# Substitutions in a nanobody designed against a plasmid stabilization protein

The target is a plasmid stabilization protein from *Desulfonatronum*.

Target sequence: MKQVWFYPDAEIEMTEAAAFYEKQQSDLGKRFLTAVQDAVNRIVINPRLYPAVELDVRRCLTKTFPVGVLFRERPDEIIVVAVMHLHRYPNYWKHRNTTPPHPIKL

Starting nanobody, numbered sequentially rather than by an antibody scheme: QVQLVESGGGLVQAGGSLRLSCAASGRIFDIIAMGWFRQAPGKEREIVGAIRWFGGNTYYADSVRGRVTISRDYAQNTVYLQMNSLKPEDTAVYYCAAAKASPYGYGLDEEDVAYWGQGTQVTVSS

The predicted pose of the binder on its target:
Amino acid sequence: MKQVWFYPDAEIEMTEAAAFYEKQQSDLGKRFLTAVQDAVNRIVINPRLYPAVELDVRRCLTKTFPVGVLFRERPDEIIVVAVMHLHRYPNYWKHRNTTPPHPIKL
Amino acid sequence: QVQLVESGGGLVQAGGSLRLSCAASGRIFDIIAMGWFRQAPGKEREIVGAIRWFGGNTYYADSVRGRVTISRDYAQNTVYLQMNSLKPEDTAVYYCAAAKASPYGYGLDEEDVAYWGQGTQVTVSS
């Protein structure tokens, strides 16, 4: 199965959203991250199931939060471009100027 | 703040196996990668391996490749280090480490580690 990488801005966005939800209710941040992981798992299984929203970027919605996972498919990897709240401007992520994730040298 | 607590260290004979655990608590939502470093007496601390929390990509240092496996449990906020075919040169204090999300985004290089555990001793007897 393809490996999954996040653009740095997408990771920051996701962790900030989790902190926001956790502040609203204990464990809600954990449930949010679980919902994102579920969406990522569904993307990995069949990335082409999810409709393109712009050129080569597709969107998989989480089941329980108002959040979409925007991603690109590469031959050997899935790249998450955004973890997007559905009320944001649709194109706010398009100017993200990120280098693809380094192969892990963590 | 995040606290990391290691367990599973101890004494084992050469050729044996150990499984280390590292449980994370506190503000864990900032964590994007976790991993393990080790420091033998008189040596510099070195990375053993790491896992990205989302996506699950793993890295292993050449000195342990093929003998260790890192895995994670989302429900328990825990990372594991399974070590097999242990050698006396694997004797060290093993430290759990975690990195936060940042605009520069990638690493578990030692200087990028945001949180350290207190360490657990692994001793491999010949």

All structures and outcomes below come from computational predictions, and none has been measured.

## Trial 1: F29K

Nanobody F29, in CDR1, lies against A18, E22, G29, K30 and L33 in the target's helices. Replacing it with lysine is predicted to weaken binding, and the starting design remains the parent sequence. The variant cannot be placed reliably on the target, so its contacts are unknown. Lysine might pair with target E22, but it probably covers this surface less well than a ring and may be repelled by target K30.

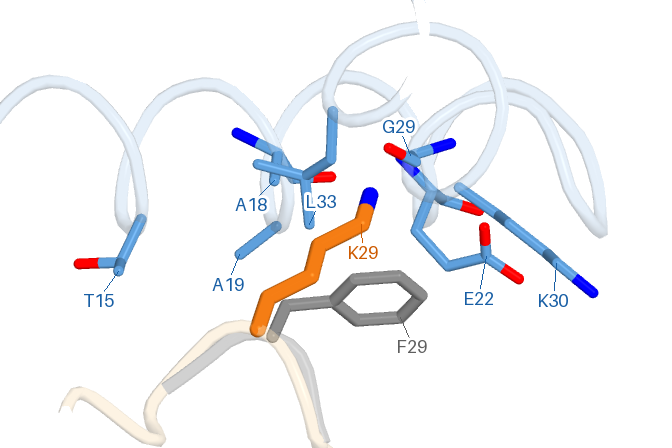
F29K overlaid on the parent's pose, with the old side chain gray, the new one orange, and target T15, A18, A19, E22, G29, K30 and L33 blue. In every panel, a dashed line is a polar contact in that particular model; a bond that most other predictions lack is treated as absent in the text.

## Trial 2: I32F

This substitution enlarges CDR1 residue I32, which rests on target E11. The calculation disfavors it, and isoleucine stays. No dependable binding geometry emerges. One possibility is that the rigid ring crowds target E11, which also forms a salt bridge with nanobody R52.

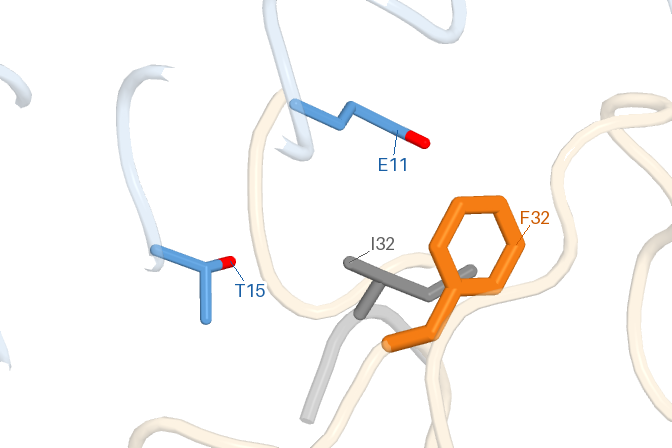
I32F beside target E11 and T15.

## Trial 3: F54L/G55V

Two neighbors in CDR2 change together. F54 sits in a hydrophobic patch formed by target F6, M14 and L33, while G55 only grazes target V4 and Q37. The pair is predicted to strengthen binding and enters the parent sequence.

L54 keeps the hydrophobic contacts and adds packing and a backbone hydrogen bond with target Q37. V55 settles against target V4. Elsewhere, nanobody R52 gains a hydrogen bond to the backbone of target L106, nanobody D109 gains one to target H102, and target W5 trades contact with nanobody N57 for Y106. Leucine may let the loop seat more closely while valine buries more nonpolar surface, but their contributions cannot be separated.

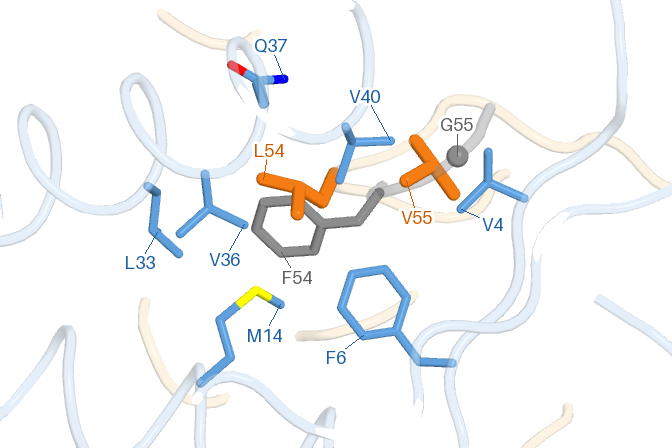
F54L/G55V among target V4, F6, M14, L33, V36, Q37 and V40.

## Trial 4: R52V

Valine replaces CDR2 residue R52, which forms the salt bridge with target E11 and engages target L106 through packing and a hydrogen bond to its backbone. Predicted binding weakens sharply, so arginine is retained. The variant has no reliable placement. A short, uncharged side chain can supply neither polar interaction, which probably removes a link between the target's helix and its C-terminal tail.

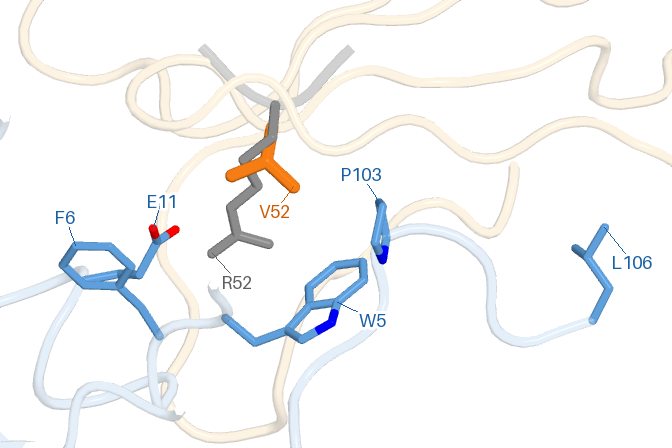
R52V with target W5, F6, E11, P103 and L106.

## Trial 5: G105S

In CDR3, G105 makes glancing contact with target P8 and P101. Serine here is predicted to be harmful and is not kept. S105 brushes only target P8. Although nanobody Y59 gains contact with target L106, the hydrogen bonds from nanobody R52 to target L106 and from nanobody D109 to target H102 disappear. Glycine may allow a loop shape that accommodates the target's tail better.

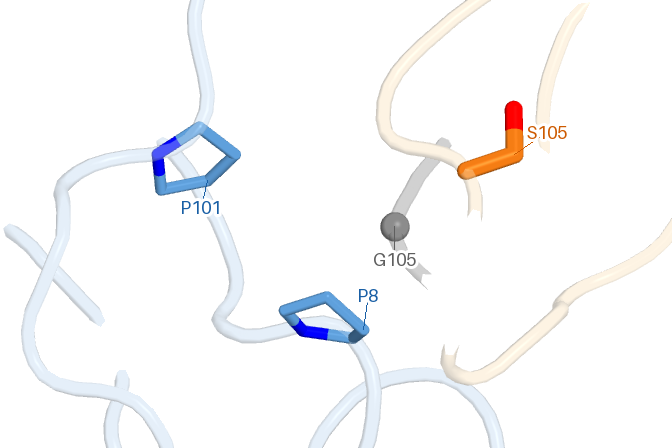
G105S near target P8 and P101.

## Trial 6: F29Y

Tyrosine adds a hydroxyl to nanobody F29, whose ring contacts target A18, E22, G29, K30 and L33. The calculation favors this substitution, and it joins the parent sequence.

Y29 now lies against target A18, A19 and E22. Framework residue N77 gains a hydrogen bond to target K30, while nanobody Y106 loses contact with target P8. Taken with F29K, the result suggests that this site suits an aromatic ring, and that a polar tip is welcome on a surface that includes a glutamate.

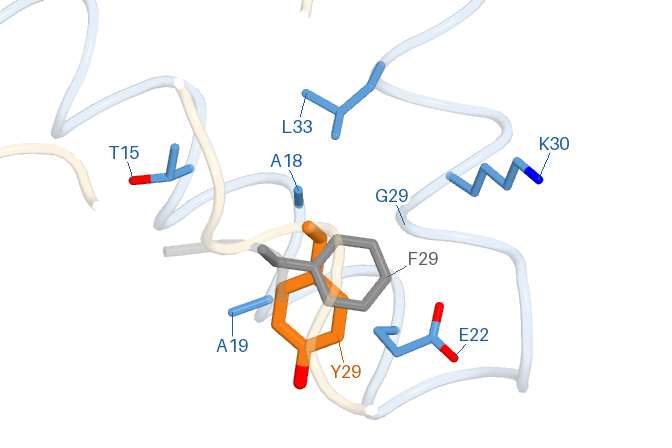
F29Y with target T15, A18, A19, E22, G29, K30 and L33.

## Trial 7: Y59R/P103D/Y106A

Before these substitutions, CDR2 residue Y59 touches target I104. In CDR3, P103 touches target I12, and Y106 lies against target T99 and H102. The combination is predicted to be harmless but offers no gain, so the parent sequence stands.

R59 leans on target L106, D103 only skims target P8 and I12, and A106 has no consistent partner. Nanobody R52 also loses its hydrogen bond to target L106. The original contacts may be dispensable, or gains and losses may cancel.

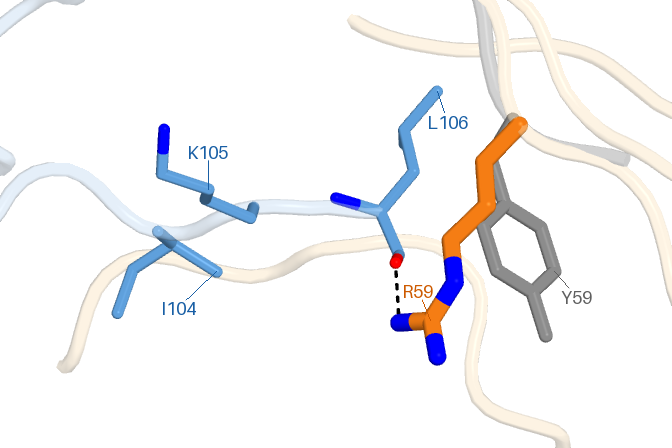
Y59R beside target I104, K105 and L106.

## Trial 8: N57V/Y59S

Both substitutions fall in CDR2, where N57 contacts target Q3 and hydrogen-bonds to the backbone of target V4, and Y59 rests on target I104. The pair is strongly disfavored by the calculation and is dropped.

No trustworthy model of the complex results. Valine's side chain cannot hydrogen-bond to the target's strand, and serine offers little surface to the tail. The tolerance of Y59R in trial 7 casts suspicion on N57V, but arginine is much longer than serine, so either substitution could be responsible.

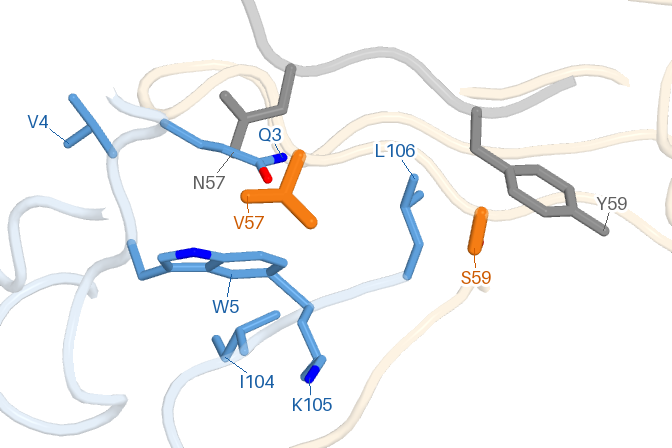
N57V/Y59S with target Q3, V4, W5, I104, K105 and L106.

## Trial 9: D30I/Y104D/Y106R

CDR1 residue D30 lightly touches target T15. In CDR3, Y104 grazes target P8, T99 and P100, while Y106 lies against target T99 and H102. Together the substitutions are predicted to be helpful, and all three are carried forward.

The new contacts are faint: I30 with target T15, D104 with target P8, and R106 with target H102. They do not explain the improvement, and no single substitution can be credited.

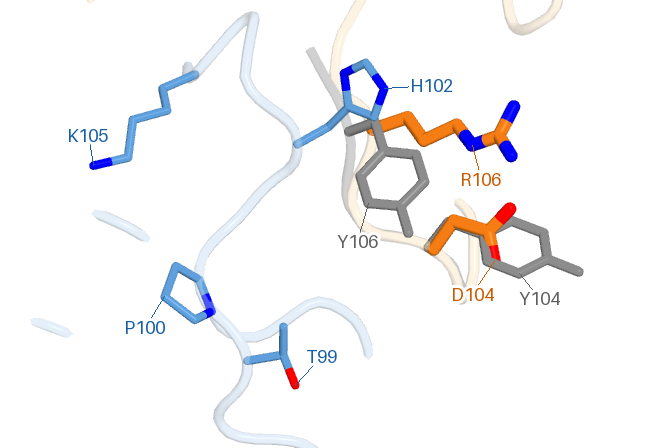
Y104D/Y106R near target T99, P100, H102 and K105.

## Trial 10: I32V

Valine shortens nanobody I32, the residue resting on target E11, by one carbon. Predicted binding is essentially unchanged, and the parent sequence keeps isoleucine. V32 still reaches target E11. Alongside I32F, this suggests that the site accepts a compact branched side chain more readily than a bulky ring.

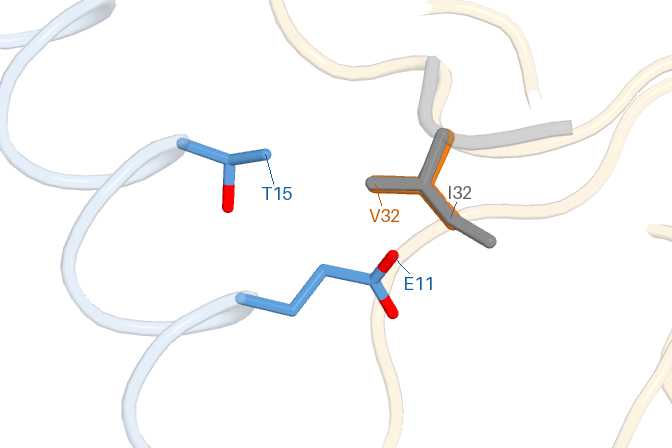
I32V beside target E11 and T15.

## Trial 11: I28V/A33K

In CDR1, I28 contacts target K30, whereas A33 has no persistent contact with the target. Substituting both is predicted to weaken binding greatly, and neither change is kept.

V28 scarcely reaches target K30, K33 finds no steady partner, and the nanobody shifts. Its V55 and R106 gain contacts with target F6 and W5, respectively, but its A75 loses a backbone hydrogen bond to target K30 and its A101 leaves target E11 and I12. A long, charged residue at position 33 may disturb the seating of CDR3, although the shorter residue at 28 could also contribute.

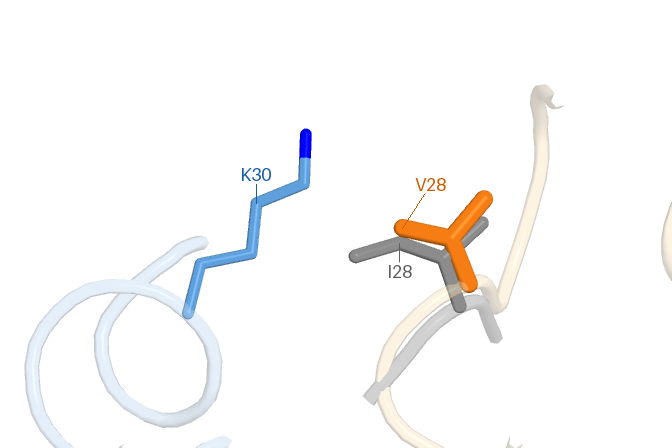
I28V next to target K30.

## Trial 12: I32V/A101P

Nanobody I32 contacts target E11, and CDR3 residue A101 sits against target E11 and I12. The calculation is indifferent to this pair of substitutions, leaving the parent sequence as it is. V32 and P101 preserve those contacts, and proline also reaches target T15. Its compact ring apparently fits against the helix, though the extra contact brings no clear benefit.

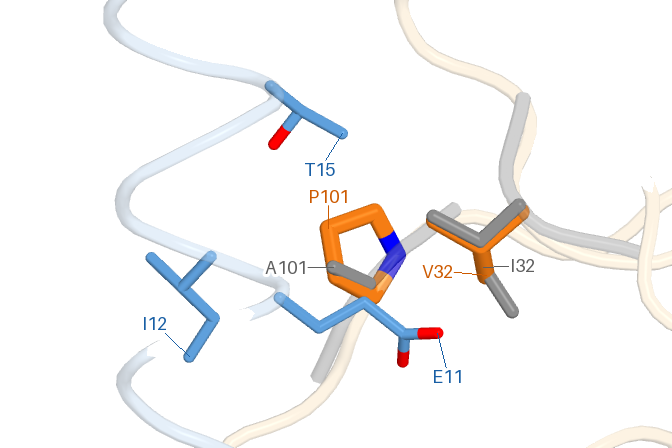
I32V/A101P against target E11, I12 and T15.

## Trial 13: A33I

Nanobody A33, which has no stable partner on the target, changes alone to isoleucine. This is predicted to be very harmful, so alanine stays.

I33 makes no lasting target contact either. Nanobody I32 and V55 pick up target T15 and F6, respectively, but in CDR3, A101 loses target E11 and P103 loses target I12. The effect therefore seems indirect: added bulk within the nanobody may push CDR3 away from the target's helix.

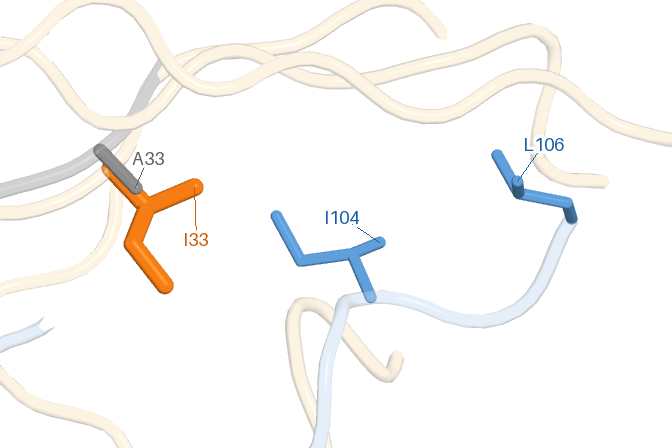
A33I with target I104 and L106.

## Trial 14: I32V/A33I/A101P

Here A33I, at a position without steady target contact, accompanies substitutions at nanobody I32, which touches target E11, and A101, which touches target E11 and I12. The combination is predicted to bind about as well as the parent sequence and is not adopted.

V32 holds target E11, P101 contacts target E11, I12 and T15, and I33 still has no partner. The pair that is neutral in trial 12 thus offsets the large penalty of A33I. Valine may free some room, or proline may hold CDR3 in place.

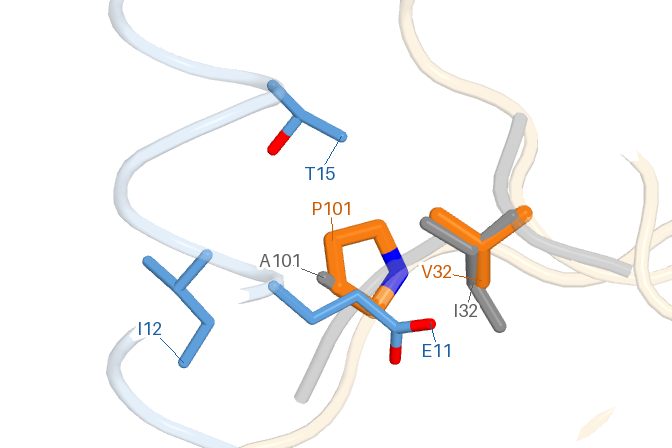
I32V/A101P in the variant carrying A33I, with target E11, I12 and T15.

## Trial 15: I32V/A99L/A101P

The substitutions at nanobody I32 and A101, which between them contact target E11 and I12, are now joined by one at A99, a CDR3 residue with no regular target contact. The set is predicted to be harmless, with no advantage over the parent sequence, which is retained.

L99 does not engage the target, V32 and P101 repeat their contacts from trial 12, and nanobody A50 gains contact with target I104. There appears to be room for leucine, at least in this background.

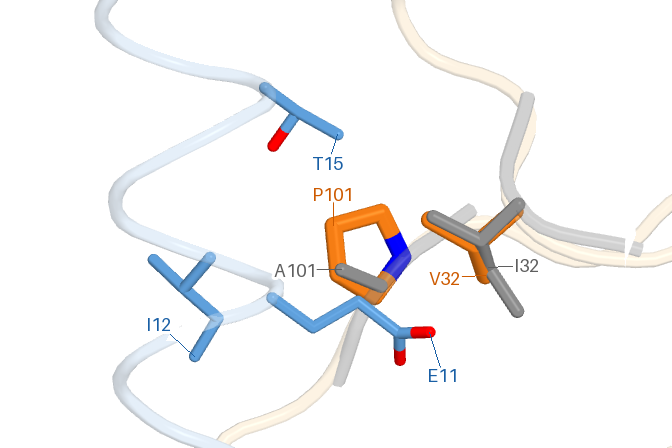
I32V/A101P in the variant carrying A99L, with target E11, I12 and T15.

## Trial 16: I30E/I32V/A33I

All three substitutions lie in CDR1, where I30 brushes target T15, I32 rests on target E11, and A33 has no consistent contact. The calculation disfavors the variant, and it is set aside.

V32 keeps its contact, but neither E30 nor I33 engages the target. The nanobody shifts, its A101 losing target E11 and I12 and its P103 losing target I12. The resemblance to trial 13 suggests that A101P matters for accommodating I33, although I30E complicates the comparison.

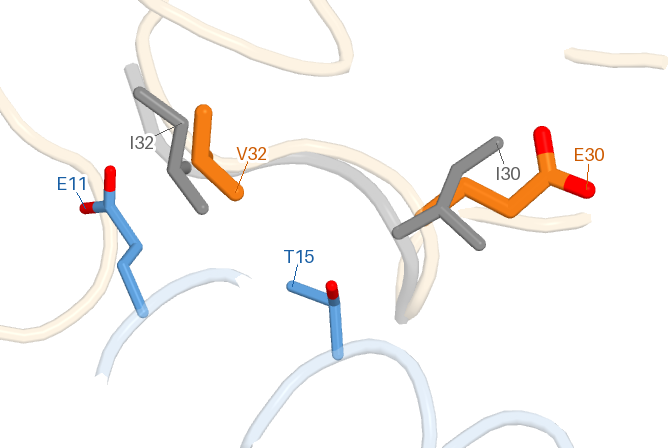
I30E/I32V near target E11 and T15.

## The final design

The best design is the parent sequence established in trial 9, carrying F29Y/D30I/F54L/G55V/Y104D/Y106R. The calculation strongly favors it over the starting nanobody, with moderate confidence in the modelled interface.

Final sequence: QVQLVESGGGLVQAGGSLRLSCAASGRIYIIIAMGWFRQAPGKEREIVGAIRWLVGNTYYADSVRGRVTISRDYAQNTVYLQMNSLKPEDTAVYYCAAAKASPDGRGLDEEDVAYWGQGTQVTVSS

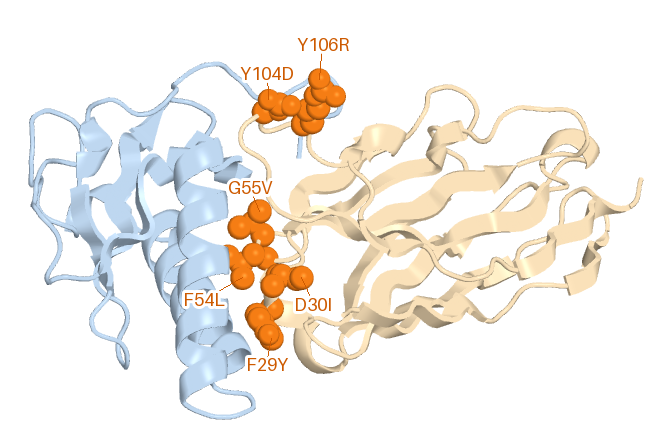
The final complex, with the target pale blue, the nanobody pale orange, and side chains that differ from the start as orange spheres.

## What the target wants from a binder

The predictions favor a CDR2 that combines polar anchors with nonpolar packing. Nanobody R52 links target E11 and L106, while N57 hydrogen-bonds to the backbone of target V4. The aliphatic pair L54 and V55 covers target V4, F6, M14 and L33, and Y59 offers a large side chain to target I104 and L106.

Along the target's helices, they favor an aromatic residue at nanobody position 29, preferably tyrosine, with isoleucine or valine at 32 and alanine or proline at 101. Nanobody I28 and framework residues Y74, A75 and N77 surround target K30. Glycine is preferred to serine at nanobody position 105, and I30, D104 and R106 are supported only as a group.

The predictions disfavor lysine at nanobody position 29, phenylalanine at 32, valine at 52, and the pairs N57V/Y59S and I28V/A33K. They also favor keeping position 33 small, even though it makes no steady target contact, unless substitutions such as I32V/A101P compensate for the added bulk.